User: The target is the FKBP-type PPIase domain of Mycobacterium leprae trigger factor: GDFVSIDLSATINGEKVPNADAEGLSHEVGYGRLIAGLDDALVGLSAGESRVFTTQLATSKHAGQDAEVIVTVKSVKERELP

The starting nanobody is: QLQLVESGGGLVQAGGSMRLSCAASGSIFFYRVGWHRQAPGKQRELVAAINLQGIHYDDSVKGRFTISRDNTKNTVYLQMNSLKVEDTAVYYCAREERGYHIEYYWGQGTQVTVSS

Structure prediction before any mutation:
């Protein structure tokens, strides 16, 4: 993977989840499993573009609930391997 | 900018329980947050970690420690039960961000001392 800087926010049942925001989160596409569906949602997005995807949360009091996540790509940097 | 403040450490007898808290000044919802510990003369080691998709425990603490978080309070907890002298260490909270740069935001640590 490519590296992205992204904004994220989440709602559950149409309501904003408290503190469920990230601005400028750095992420390597394909690395780690932060949120199921995130890497698929990023396919084909360019800087400035957004996508909404639904994911089932697996931990904390939200386990088993579906969250609607909005991802906005702020920047994309292609990985250059030696 | 982001600050993590650990609390809840102290002295406890072996077999006892203790709960550590890690309060964040900003959002931790989309991030992996871990508890690490460093015993005297040893390397800092990951004890437990939590993100939206799963929980990880080091084998030495499975069944005794429970990590959890309260997103309303931007706080991560470590419930430590059946404490052993070997659990004596400084415990650190860290927010991890893995991308173009790997960044760790560390707290200052809280001492846990388990006496026999």

Where do they meet?

Expert: All structures here are computed, so every effect on binding is a prediction, not a measurement. With each chain numbered sequentially, CDR1 covers a hydrophobic patch around target Leu8, Ala20 and Ile35. CDR2 follows the target loop from Leu57 to Thr59, and CDR3 reaches strands bearing target Phe3, Ser26 and Lys77.

User: What do F30L and G99M do?

Expert: Phe30 nestles among target Leu8, Ala20, Ala22, Ile35 and Val69; Gly99 grazes the strands. Predicted binding is about the same, so the parent sequence stays. Leu30 covers less of the patch, while Met99 reaches target Tyr31 and Arg33, perhaps compensating.

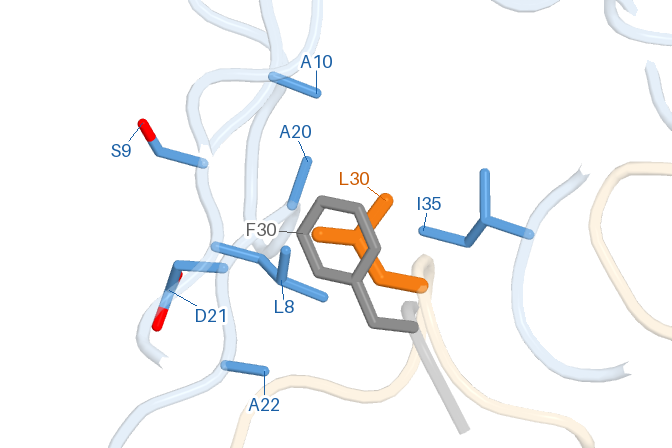
F30L near target Leu8, Ala20 and Ile35, with the old side chain gray, the new one orange and target residues blue. In every panel, a dashed line is a polar contact in that particular model; the text goes by what most predictions agree on, which may be fewer bonds.

User: What about S27T and N51E?

Expert: Ser27 hydrogen-bonds to the target backbone at Asn19 and Asp21, and Asn51 does so at Arg33. This design is predicted to impair binding. The bonds to target Asp21 and Arg33 disappear and Phe30 loses some packing, which may explain the cost.

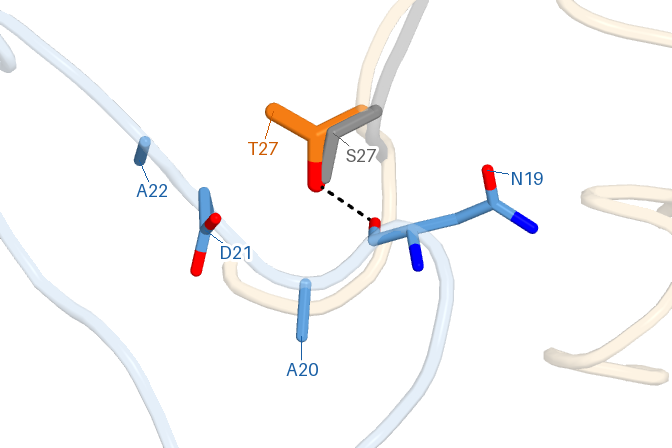
S27T beside target Asn19 and Asp21.

User: And F29Q with R98Y?

Expert: Phe29 rests on target Val17 and Ala20; Arg98 hydrogen-bonds to target Tyr31. The pair is predicted to impair binding severely. No reliable arrangement emerges, so lost hydrophobic packing is only a guess at the cause.

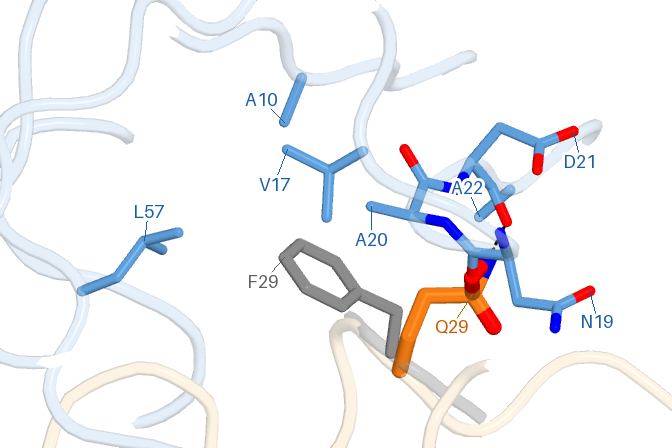
F29Q near target Val17 and Ala20.

User: How do N51H, Q53D and R98I fare?

Expert: Asn51 bonds to target Arg33, Gln53 lies against target Ile35 and Ala36, and Arg98 meets target Tyr31. Together the changes are predicted to impair binding greatly. His51 and Ile98 settle on target Leu34, while Asp53 only brushes target Ala58. A short, charged side chain probably suits that nonpolar surface poorly.

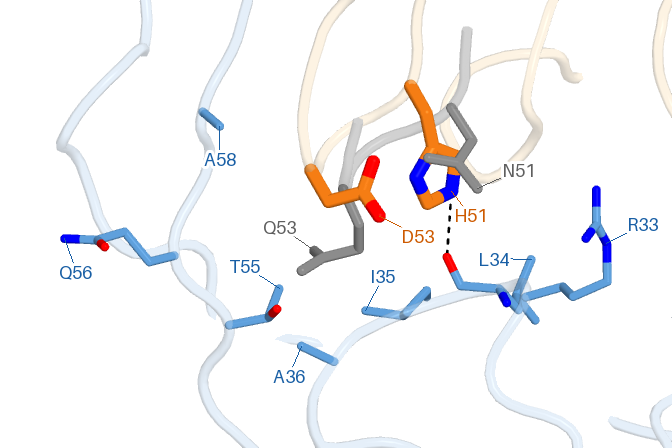
Q53D and N51H near target Arg33, Leu34 and Ile35.

User: What about R32I and Q53M?

Expert: Arg32 skims target Leu34, and Gln53 touches target Ile35 and Ala36. This design is predicted to improve binding and becomes the parent sequence. Met53 keeps those contacts and adds target Leu57, while Ile32 remains peripheral. Methionine's flexible, nonpolar chain plausibly fits better, though either change could contribute.

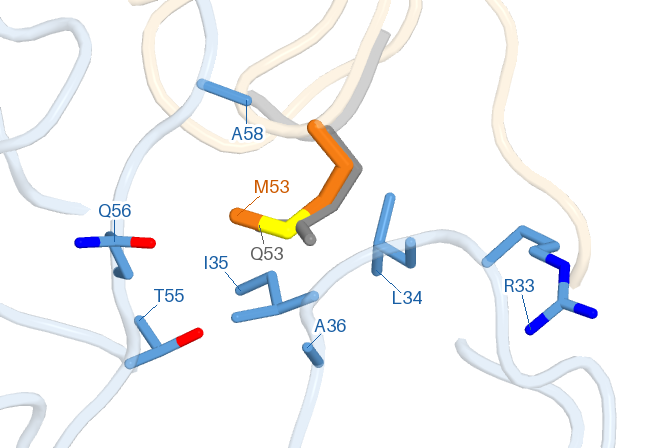
Q53M beside target Ile35 and Ala36.

User: And Y31W with E97H?

Expert: Binder Tyr31 sits on target Ala22 and Leu25; Glu97 bonds to the backbone of target Ser26. Predicted binding hardly moves, and neither change is kept. Both replacements preserve those contacts, with His97 adding packing, which suggests some tolerance here.

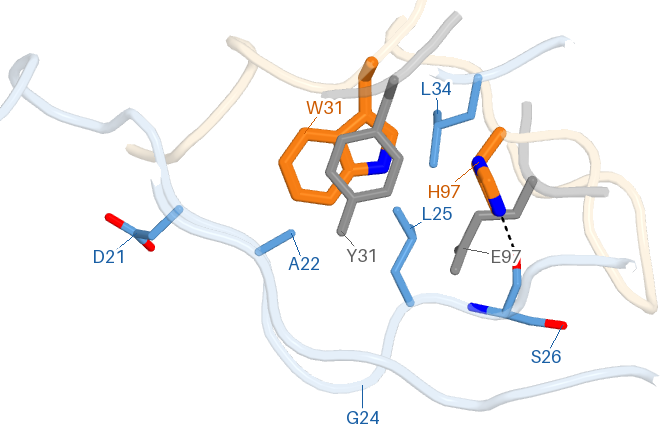
E97H and Y31W near target Ala22, Leu25 and Ser26.

User: What happens with F30L and I50N?

Expert: Phe30 fills the hydrophobic patch, and Ile50 leans on target Thr59. These changes are predicted to impair binding sharply, leaving the nanobody's placement uncertain. Since F30L is tolerated alongside G99M, the cause may be polar Asn50 or the absence of Met99.

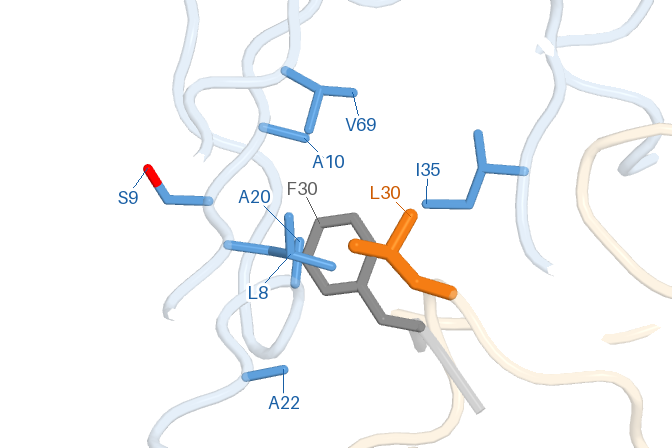
F30L among target Leu8, Ile35 and Val69.

User: How about M53R and E97I?

Expert: Met53 contacts target Ile35, Ala36 and Leu57; Glu97 bonds to target Ser26. The design is predicted to impair binding heavily. Arg53 shifts from target Leu57 toward Gly32 and Arg33, Ile97 makes no lasting contact, and Leu52 loses its backbone bonding to target Thr59. Loosening two loops at once probably explains it.

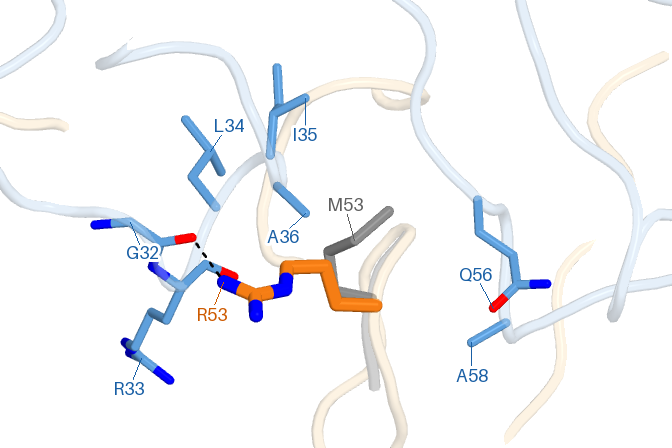
M53R near target Gly32, Arg33 and Ile35.

User: And F30Y with Y100F?

Expert: Phe30 reaches target Ile35 and Val69, and Tyr100 touches target Phe3. The swap is predicted to impair binding greatly. Tyr30 loses both those contacts and bonds to the backbone of target Ala20, while Phe100 moves to the target's C-terminal end. The patch may accommodate an added hydroxyl poorly.

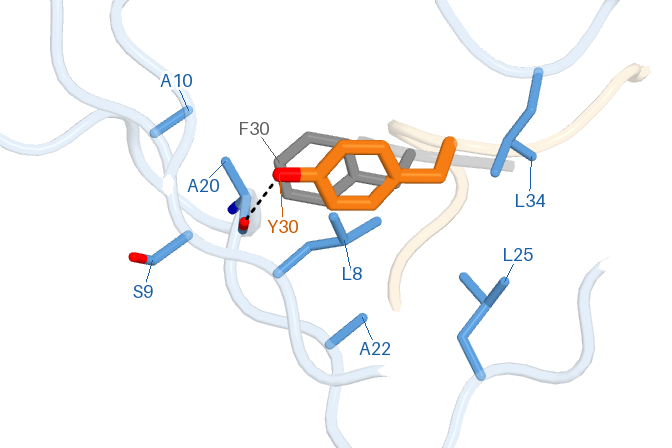
F30Y near target Leu8, Ala20 and Leu25.

User: What do I50H and N51F do?

Expert: Ile50 and Asn51 both meet target Thr59, and Asn51 also bonds to target Arg33. This pair is predicted to impair binding severely. There is no dependable complex to inspect, but two rings could crowd CDR2.

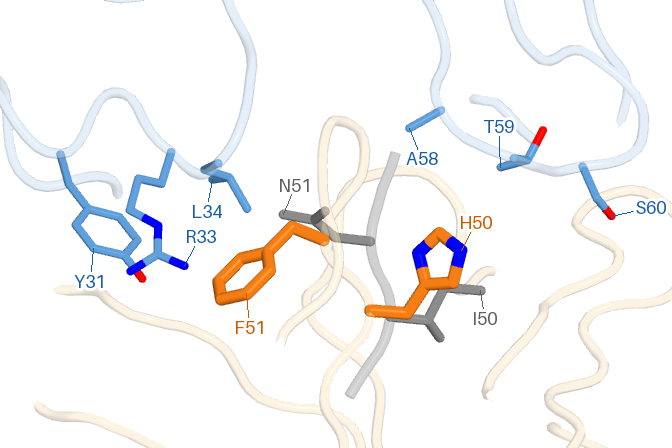
N51F and I50H near target Arg33 and Thr59.

User: What about H56R, Y100E and E103D?

Expert: Tyr100 rests on target Phe3; His56 and Glu103 have no stable target contact. The design is predicted to improve binding slightly and becomes the parent sequence. Glu100 stays on target Phe3 and forms a salt bridge with target Lys77. That charge pairing is the likeliest reason, as Arg56 and Asp103 remain uninvolved at the interface, though it is not tested alone.

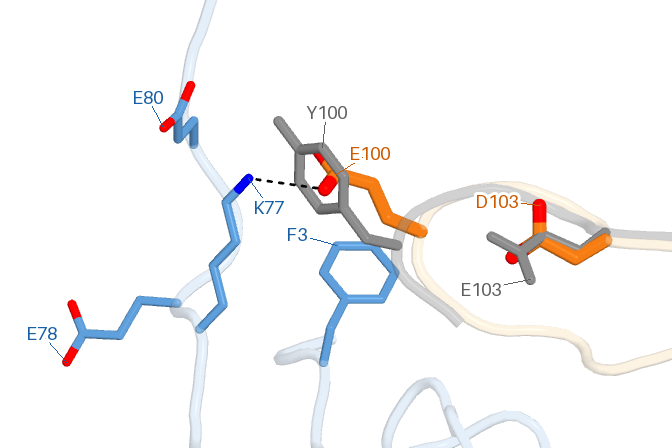
Y100E and E103D, shown with target Phe3 and Lys77.

User: And N51D with M53Q?

Expert: Asn51 bonds to target Arg33, and Met53 spans target Ile35, Ala36 and Leu57. These changes are predicted to impair binding. Asp51 keeps only its backbone bond to target Thr59, and neither Gln53 nor Leu52 packs against target Leu57. Reduced nonpolar contact is a plausible cause.

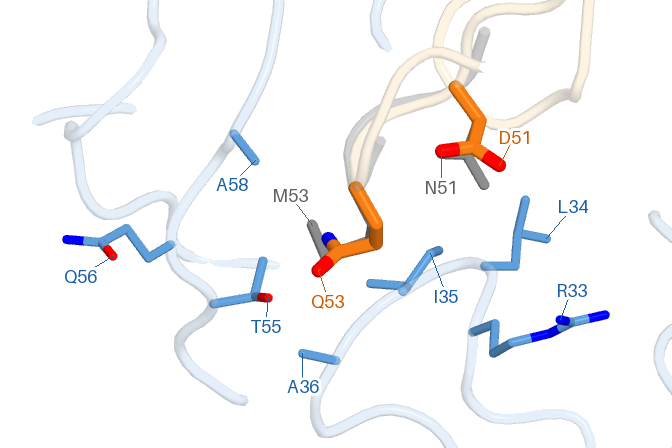
M53Q and N51D near target Arg33, Leu34 and Ile35.

User: How do I32R, N51T and E100R fare?

Expert: Ile32 grazes target Leu34, Asn51 bonds to target Arg33, and Glu100 pairs with target Lys77. Predicted binding is essentially unchanged, so the parent sequence stands. Arg32 stays peripheral and Thr51 loses the side-chain bond, while Arg100 pairs with target Glu80. One salt bridge may substitute for the other.

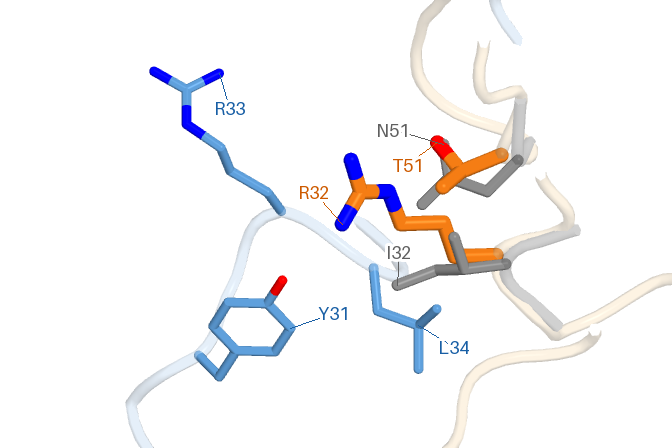
N51T and I32R near target Tyr31, Arg33 and Leu34.

User: What about V33M and N51T?

Expert: Val33 has no persistent target contact; Asn51 bonds to target Arg33 and Thr59. The pair is predicted to improve binding and joins the parent sequence. Met33 gains no steady contact, and Thr51 retains only the backbone bond to target Thr59, so the contacts do not explain the gain.

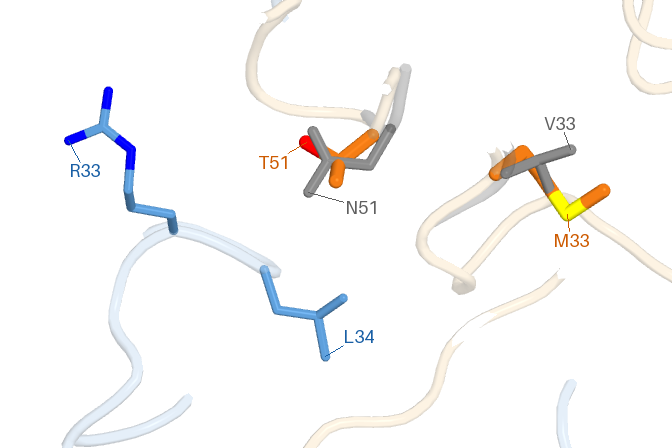
N51T and V33M, shown with target Arg33 and Leu34.

User: And F30L, G99H and E100F?

Expert: Phe30 occupies the hydrophobic patch, Gly99 skims the strands, and Glu100 meets target Phe3 and Lys77. The combination is predicted to impair binding drastically, with no trustworthy placement. Shrinking Phe30 while removing Glu100's charge may weaken two regions together.

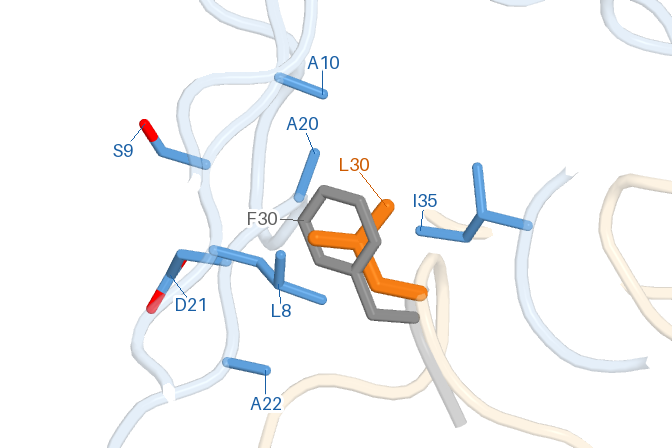
F30L near target Leu8, Ala22 and Ile35.

User: What happens with F29L, G54S and I55T?

Expert: Phe29 covers target Val17 and Ala20; Ile55 presses on target Thr59, which Gly54 just brushes. This design is predicted to impair binding greatly. Leu29 trades target Val17 for Ile12, Ser54 and Thr55 scarcely reach target Thr59, and Met53 loses target Leu57. Smaller side chains at 29 and 55 probably pack less well.

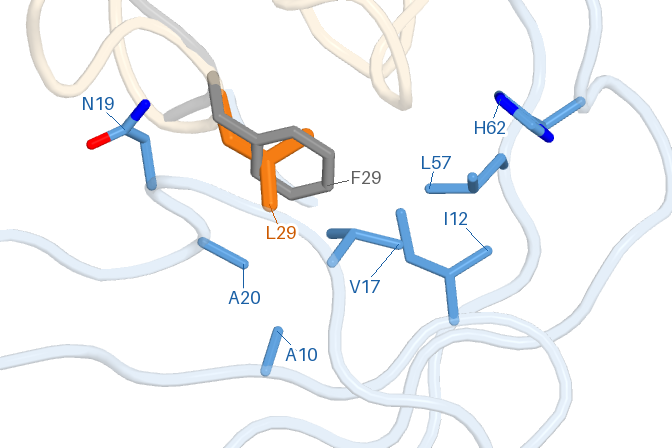
F29L near target Ile12, Val17 and Ala20.

User: Which design is best overall, and what does this target want?

Expert: The best carries R32I, V33M, N51T, Q53M, H56R, Y100E and E103D: QLQLVESGGGLVQAGGSMRLSCAASGSIFFYIMGWHRQAPGKQRELVAAITLMGIRYDDSVKGRFTISRDNTKNTVYLQMNSLKVEDTAVYYCAREERGEHIDYYWGQGTQVTVSS

Its interface is confidently modelled, and the changes together are predicted to improve binding greatly over the start.

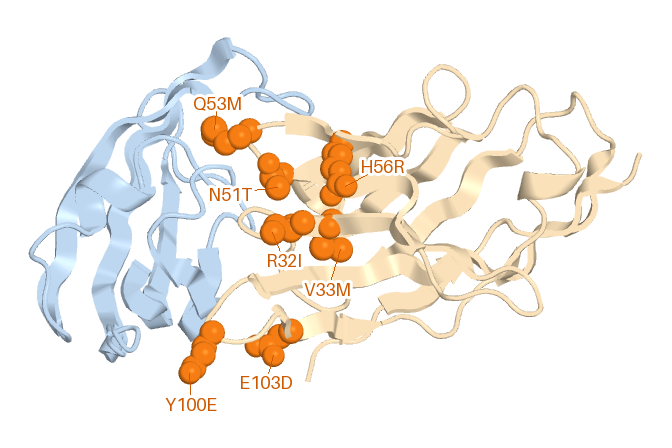
The final complex, with the target pale blue, the binder pale orange and side chains differing from the start as orange spheres.

Because changes come in groups, individual preferences are inferred. In CDR1, the predictions favor Phe29 against target Val17 and Phe30 in the patch around target Leu8 and Ile35, with small, polar Ser27 bonding to the neighboring backbone. In CDR2, they favor nonpolar Ile50, Leu52, Met53 and Ile55 around target Leu57 and Thr59, intact backbone bonds from Leu52, and compact, neutral threonine or asparagine at 51. In CDR3, they favor a residue at 97 that hydrogen-bonds to target Ser26, Arg98 against target Tyr31, and a salt bridge from 100.

They argue against polar replacements at 29, 30, 50 and 55, bulky or acidic residues at 51, and charge at 53. Leucine at 30 is risky, holding predicted binding level only alongside Met99.